# Minibinder design against a YlbF family regulator

The binding site on this YlbF family regulator, from a Tissierellia bacterium, is a long helical surface where aromatic and aliphatic side chains lie among glutamines, serines and charged groups. A binder has to cover the hydrophobic patches while giving the polar groups beside them partners that make up for lost water.

Target sequence, possibly one domain of the full protein: MSNPYDKARELARSIKESDAYQKFMEQKKLIDEDPETKTMLSDFQKRQYELQLKQMNEEELSEEDSKKLQELFQILSLNNKASDYLAAEYQFGLMMQEISKTLSDIIDE

Starting design, a 69-residue minibinder with three helices: DKIFEKLEENPFDFSEVFFEAIVELLESLASSPSDIKKVIKSFRKMEKLFDGYLENRKKLFEKIKKKKQ

Predicted complex (target, then binder):
């Protein structure tokens, strides 16, 4: 029987061995080879993060910020590399969210 | 907190940063550090932020799918 520290490392290994993680890393490599697409993705993801940070801090969200985010996403969706990356990131994120919820439920017990 | 600093400094992969946050939480729970309450609080803040991030992405995907019809 291994100690909890070893179990934490086993979980991290299992996450890295998952299809979702491997597909996300493959798409990330493809984006790293395309600086123009990477720049647009980074701008979009930064704006998406900043929007969520404002919501969490109860700051006012402008309709212009939301519209700009949607416009960037539409442009990126026409780019196959960007679209594939964003979809792979989302699937990996769903797995991470599921694991997080399990941990939070256990902590709250 | 190192993890929030990473998000602020670079064009980012929030999903990867959240993965790191989960691993840090697990290692902290296993070692029971004196600041465990601070660690849990930071994690829950990150979790709430990540949940909203994914929900926003889901809504954006739904809008594109709707327009293709």
């Amino acid at each position: 029987m291994s100690n909890p520290y070893d179990k934490a490392r086993e979980l991290a290994r299992s996450i890295k061995e998952s299809d979702a993680y491997q597909k996300f890393m493959e798409q990330k490599k493809l984006i790293d080879e395309d600086p123009e697409t990477k720049t647009m993705l980074s701008d979009f993801q930064k704006r998406q993060y900043e929007l969520q940070l404002k919501q969490m801090n109860e700051e006012e969200l402008s309709e212009e910020d939301s519209k700009k985010l949607q416009e960037l996403f539409q442009i990126l969706s026409l780019n196959n590399k960007a679209s594939d990356y964003l979809a792979a990131e989302y699937q990996f994120g769903l797995m991470m969210q599921e694991i997080s919820k399990t941990l939070s439920d256990i902590i709250d017990e | 907190d190192k993890i929030f600093e990473k998000l602020e400094e670079n064009p980012f992969d929030f999903s990867e940063v959240f993965f790191e946050a989960i691993v840090e939480l697990l290692e902290s729970l296993a070692s029971s550090p004196s600041d465990i309450k601070k660690v849990i609080k930071s994690f829950r803040k990150m979790e709430k932020l990540f949940d909203g991030y994914l929900e926003n992405r889901k809504k954006l995907f739904e809008k594109i799918k709707k327009k293709k019809q």

All structures, contacts and binding changes here come from computation, and none has been measured in the lab. Each trial makes substitutions in the parent sequence, meaning the best design so far, and is compared with it.

Trial 1. The predicted effect of F43N on binding is a large reduction. Phe43, in the binder's third helix, only grazes target Ser100 and Ser104, and Asn43 grazes Ser100 alone. Elsewhere, binder Ile22 leaves target Ile99, and binder Asn56 and Arg57 lose hydrogen bonds. So little direct contact does not explain the size of the loss. The ring may support the binder's own helix packing, which a small polar amide would do poorly. Phe43 stays.

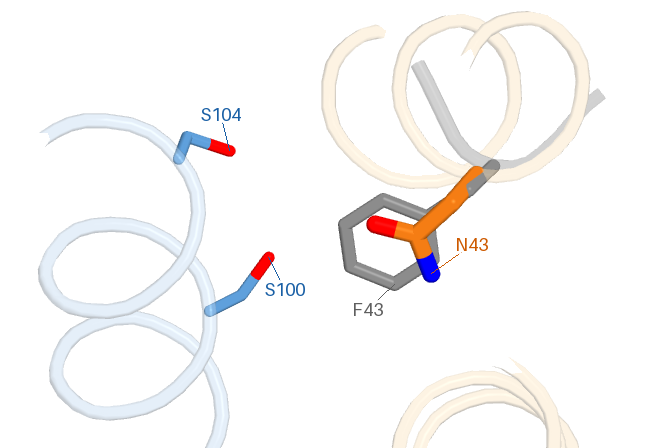
F43N near target Ser100 and Ser104, with the old side chain gray, the new one orange and target residues blue, as in all the close-ups. Throughout, dashed lines are the polar contacts of just the one model drawn; the description keeps to bonds found in a majority of the models.

Trial 2. The N56L variant is predicted to be a worse binder than the parent sequence. Asn56, in the third helix, hydrogen bonds to target Gln48. Leucine cannot make that side-chain bond and instead rests against target Gln48, Gln52 and Leu69. The added nonpolar contact apparently fails to pay for covering glutamines without offering them a polar partner. Asn56 is kept.

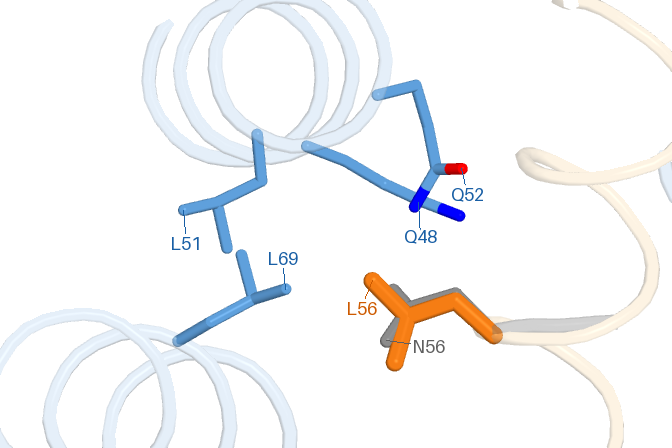
N56L with target Gln48, Leu51, Gln52 and Leu69.

Trial 3. For the binder carrying P11L+K48I, modelled association with the target is on par with the parent sequence. Position 11, in the loop after the first helix, has no lasting target contact as either proline or leucine. Lys48, in the third helix, lies against target Met56, a contact that isoleucine does not maintain. Binder Ser15 loses its hydrogen bond to target Glu89, while binder Tyr53 and Asn56 gain bonds to target Gln52 and Gln55. These shifts may offset each other, and neither substitution is adopted.

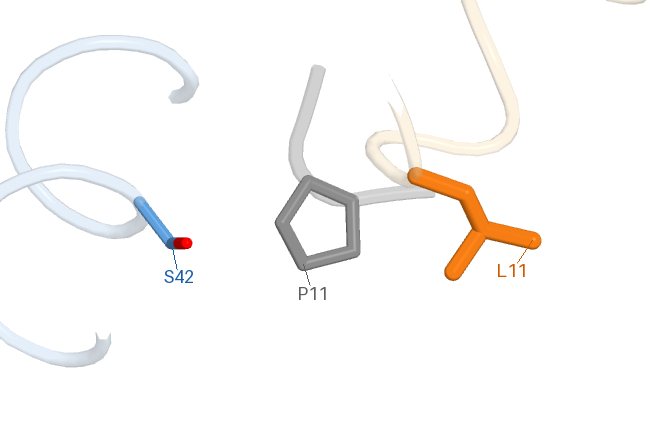
P11L with target Ser42.

Trial 4. With F19W+G52A installed, the design is expected to be a far inferior binder. Phe19, in the second helix, nestles among target Ala12, Ile15, Lys16, Tyr21, Phe92 and Met96. Tryptophan loses Ala12 and Tyr21, and other binder residues, Phe14, Ile22 and Leu29, also lose hydrophobic contacts. Position 52, in the third helix, only brushes the target as either glycine or alanine. A poor fit of the larger indole is plausible, but the two substitutions are not tested separately. Both are discarded.

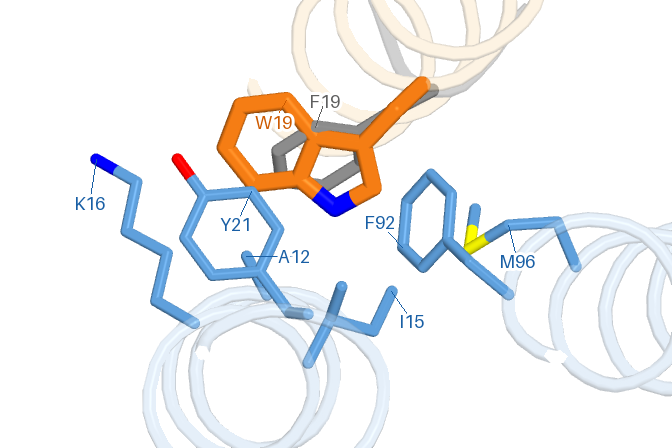
F19W among target Ala12, Ile15, Lys16, Tyr21, Phe92 and Met96.

Trial 5. Against the parent sequence, E16K+E47K likely ties on predicted binding. In the second helix, Lys16 keeps contact with target Met25 but gives up the salt bridge that Glu16 makes with target Lys28. In the third helix, Glu47 hydrogen bonds to target Ser100 and Ser104, whereas Lys47 lies along Ser100, Lys101 and Ser104. Both charge reversals may be harmless, or a cost at one may hide a gain at the other. The parent sequence is unchanged.

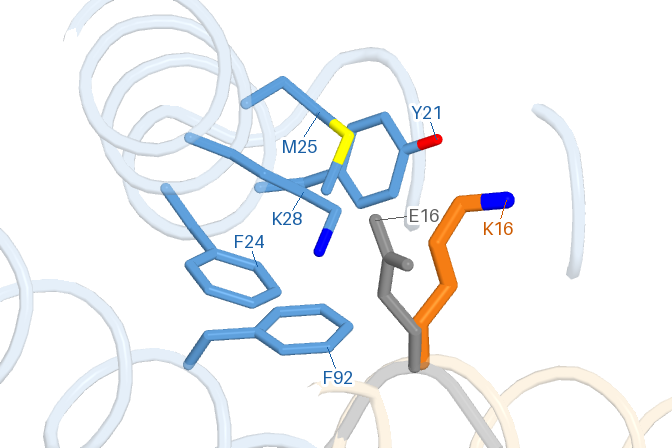
E16K with target Tyr21, Phe24, Met25, Lys28 and Phe92.

Trial 6. With F12D, the binder is predicted to bind the target more avidly. Phe12, in the loop before the second helix, simply leans on target Gln45. Asp12 keeps that contact, hydrogen bonds to target Ser42 and adds a backbone hydrogen bond with Gln45. Binder Tyr53 also gains contact with target Tyr49. A short carboxylate seems to suit this polar patch better than a ring with no hydrogen-bonding groups. The F12D variant becomes the parent sequence.

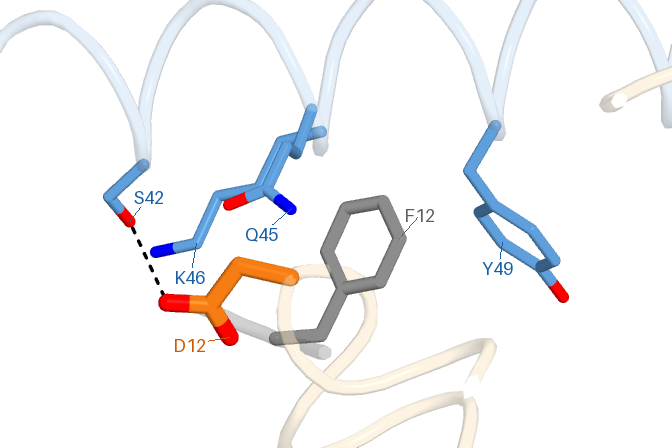
F12D with target Ser42, Gln45, Lys46 and Tyr49.

Trial 7. The computed effect of S15A+L60F on binding is a reduction. Ser15, in the second helix, hydrogen bonds to target Glu89. Alanine has no hydroxyl and keeps only the contact with target Phe92. In the third helix, Phe60 meets the same target residues as Leu60, namely Phe44, Leu69, Gln70 and Phe73, so its bulk reaches no new partner. Either the missing hydroxyl or crowding by the ring could be responsible, and both substitutions are dropped.

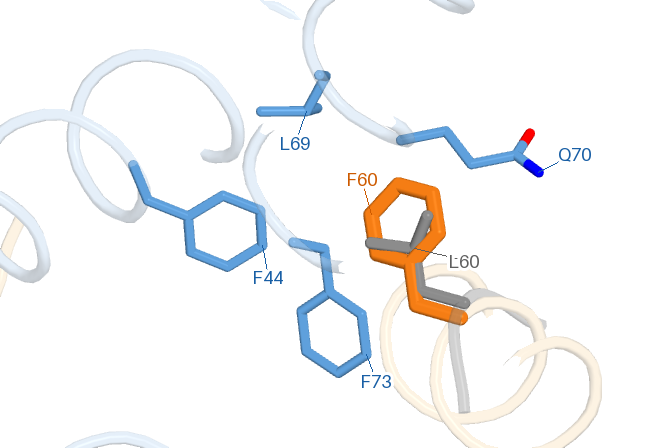
L60F against target Phe44, Leu69, Gln70 and Phe73.

Trial 8. The F18L+F61W variant is predicted to be a far worse binder than the parent sequence. Phe18, in the second helix, covers target Met96 and Ser100, while Phe61, in the third, sits among target Phe73, Leu86, Ala87 and Tyr90. The variant cannot be placed reliably on the target, so its contacts cannot be interpreted. Shrinking one side chain could leave a gap and enlarging the other could cause a clash, but their separate effects are unknown. Both phenylalanines remain.

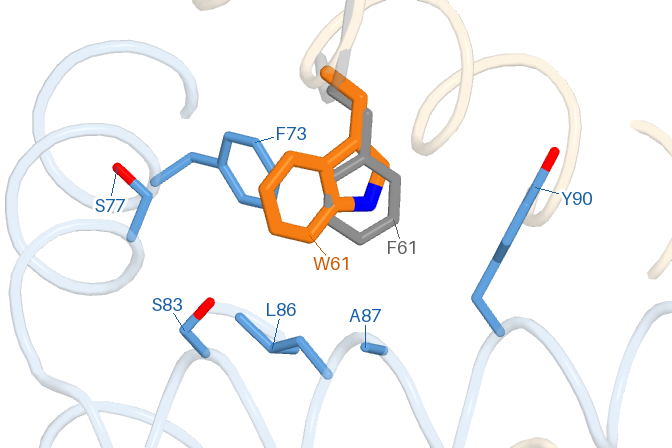
F61W with target Phe73, Ser77, Ser83, Leu86, Ala87 and Tyr90.

Trial 9. For the binder carrying D12A+R57K, predicted association is disfavored relative to the parent sequence. In the loop, Ala12 still touches target Gln45 and gains a backbone hydrogen bond with target Tyr85, but loses the bond to Ser42. Arg57, in the third helix, forms a salt bridge with target Glu89, hydrogen bonds to Gln48 and the Leu86 backbone, and lies against Phe44, Gln48 and Tyr90. Lysine keeps the salt bridge and the Tyr90 contact but trades the rest for a hydrogen bond to Gln45. Both positions give up polar partners, so either could contribute. Neither substitution is retained.

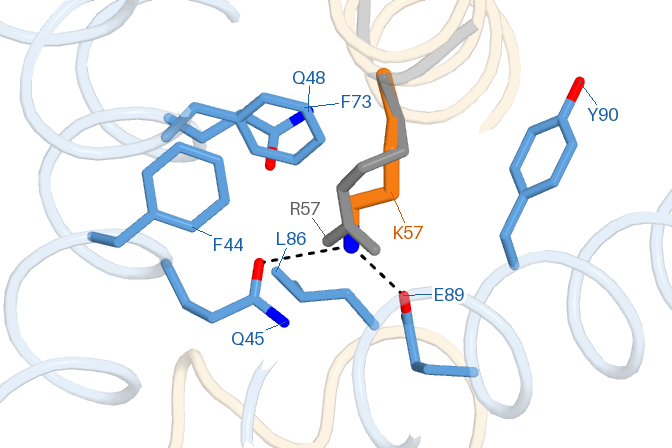
R57K with target Phe44, Gln45, Gln48, Phe73, Leu86, Glu89 and Tyr90.

Trial 10. With R57S installed, the design is expected to be a much inferior binder. Serine at this third-helix position still hydrogen bonds to target Gln48 and touches Tyr90. It loses the Glu89 salt bridge, the bond to the Leu86 backbone and the Phe44 contact. With no other substitution present, the result suggests that the site needs arginine's reach, its charge or both. Arg57 stays.

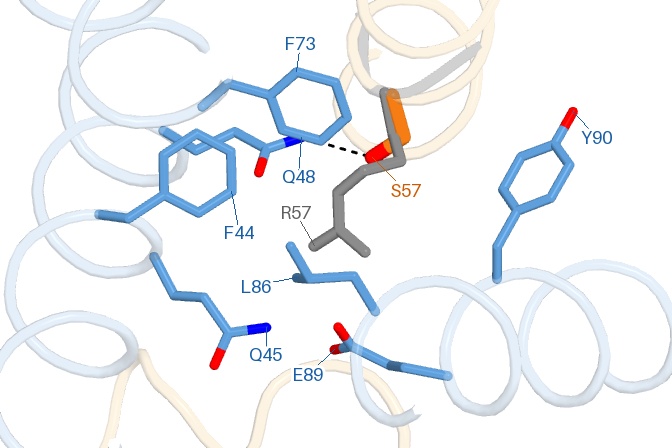
R57S with target Phe44, Gln45, Gln48, Phe73, Leu86, Glu89 and Tyr90.

Trial 11. Against the parent sequence, S31T likely ties on computed binding. Ser31, at the end of the second helix, only skims target Tyr5, and threonine does the same. Binder Lys45 loses contact with target Met56 at no evident cost. The extra methyl group appears to find little to do here, and the parent sequence stands.

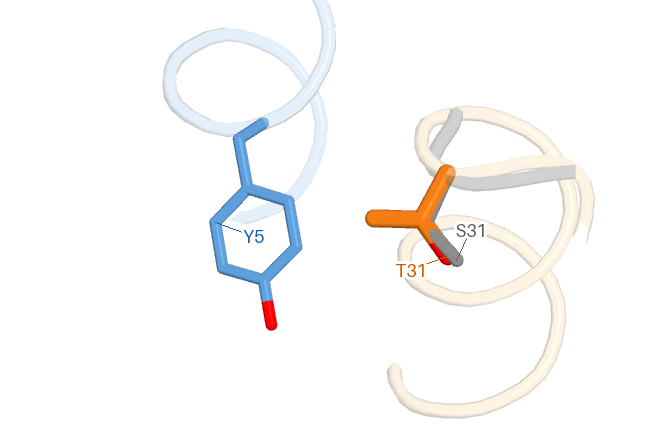
S31T beside target Tyr5.

Trial 12. With R57Q, the binder is predicted to bind the target far less avidly. Glutamine is long enough to lie against target Phe44 and Tyr90, but it makes neither of arginine's hydrogen bonds and cannot form the Glu89 salt bridge. Binder Phe14 and Leu49 also leave target Tyr49. Serine and glutamine both fare worse than the lysine-containing variant, which points to positive charge as an important part of Arg57's role. The substitution is rejected.

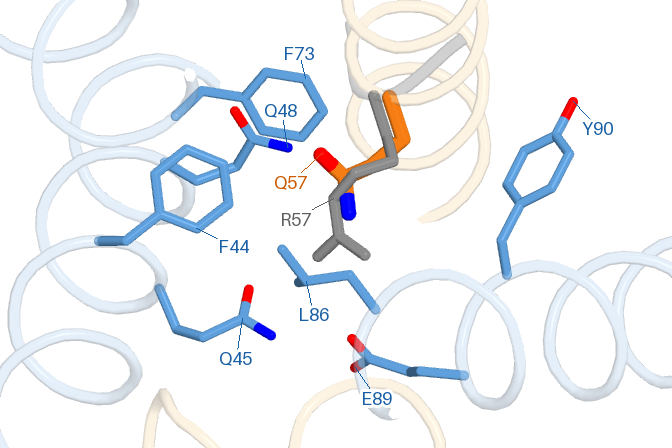
R57Q with target Phe44, Gln45, Gln48, Phe73, Leu86, Glu89 and Tyr90.

Trial 13. The modelled effect of E27D+K63R on binding is a reduction. Glu27, in the second helix, makes only glancing contact with target Tyr5 and Ala8, whereas Asp27 forms a salt bridge with target Arg9. In the third helix, Arg63 keeps the contact Lys63 has with target Gln70 and adds a hydrogen bond to it. These apparent gains do not explain the result. Aspartate's lower helix propensity is one possible cost, though it is not isolated here. Neither substitution is kept.

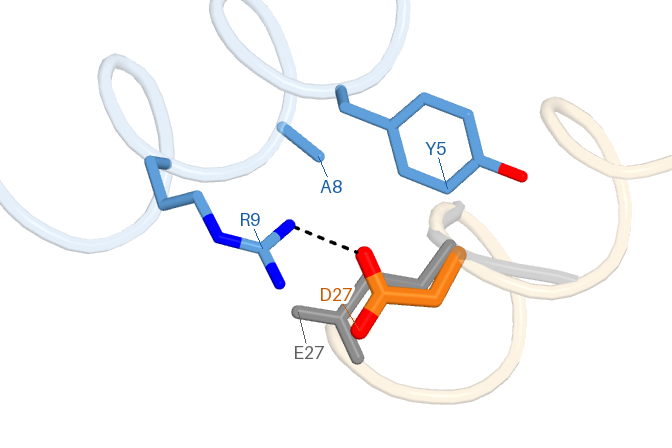
E27D with target Tyr5, Ala8 and Arg9.

Trial 14. The S31T+E47K variant is predicted to be a better binder than the parent sequence. Thr31 now settles against target Tyr5. Lys47 exchanges glutamate's hydrogen bonds for contact along target Ser100, Lys101 and Ser104, presumably through its long aliphatic chain. Binder Leu25 gains target Leu103 and Ile107, and binder Phe43 closes on Ser100, although binder Phe19 and Ile22 lose contact with target Ala12 and Ile99, respectively. S31T alone is neutral in trial 11, so Lys47 appears to matter. However, E47K is never tried alone and ties when paired with E16K, so the gain may need Thr31 too. Both substitutions join Asp12 in the new parent sequence.

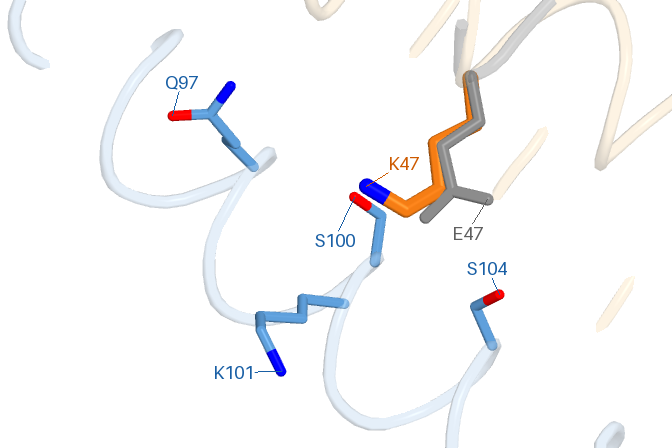
E47K with target Gln97, Ser100, Lys101 and Ser104.

Trial 15. For the binder carrying K67L, predicted association is on par with the parent sequence. Position 67, near the end of the third helix, hardly reaches target Gln74 with either side chain, so leucine finds no hydrophobic partner. Binder Asn56 switches its hydrogen bonding from target Gln48 to Gln52 and Gln55. Binder Tyr53 and Arg57 lose bonds to target Glu89 and the Leu86 backbone, respectively, suggesting that individual bonds in this network are dispensable. Lys67 is retained.

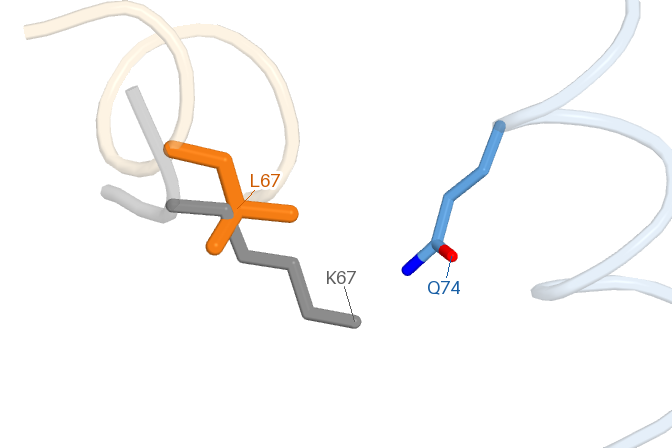
K67L near target Gln74.

Trial 16. With D12L installed, the design is expected to be an inferior binder. In the loop, leucine spreads across target Lys38, Leu41, Ser42, Gln45 and Tyr85 and makes a backbone hydrogen bond with Tyr85. It loses the hydrogen bond to Ser42, and binder Pro11 and Tyr53 leave target Tyr49. Phenylalanine, alanine and leucine at this position all lack the Ser42 bond, which suggests that a polar match matters more here than contact area. Asp12 stays.

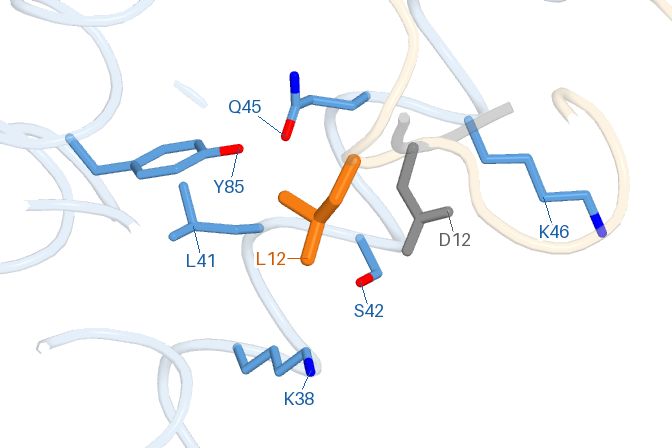
D12L with target Lys38, Leu41, Ser42, Gln45, Lys46 and Tyr85.

The best design overall is the one from trial 14, carrying F12D+S31T+E47K. It is predicted to bind far better than the starting design, and its interface is modelled with confidence.

Final sequence: DKIFEKLEENPDDFSEVFFEAIVELLESLATSPSDIKKVIKSFRKMKKLFDGYLENRKKLFEKIKKKKQ

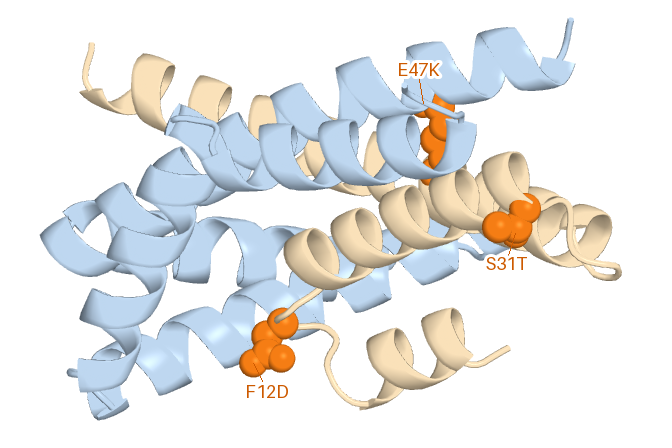
The final complex, with the target pale blue, the binder pale orange and the side chains that differ from the start shown as orange spheres.

## What this target wants from a binder

The predictions favor keeping the hydrophobic contacts along the binder's second and third helices. Binder Phe18 and Phe19 cover the region around target Met96, and binder Leu25 and Leu26 meet target Leu103. Binder Leu49 and Leu54 lie against target Tyr49 and Tyr90, respectively, while binder Leu60 and Phe61 flank target Phe73. Several of these positions are untested. Variants with larger rings at binder position 19, 60 or 61 all score lower in the predictions, though each carries a second substitution. Phenylalanine is strongly favored over asparagine at binder position 43, despite its slight target contact.

The clearest polar preferences are arginine at binder position 57, facing target Glu89 and Gln48, aspartate at 12, facing target Ser42, and asparagine at 56, among the target's glutamines. Lysine at binder position 47 is favored in combination with threonine at 31.

The predictions argue against a neutral side chain at binder position 57 and against hydrophobic ones at 12 or 56, even when these touch more of the target. Adding hydrophobicity at binder positions 11, 48 and 67 brings no predicted benefit in the variants tried, and a new salt bridge or hydrogen bond does not by itself signal a better design.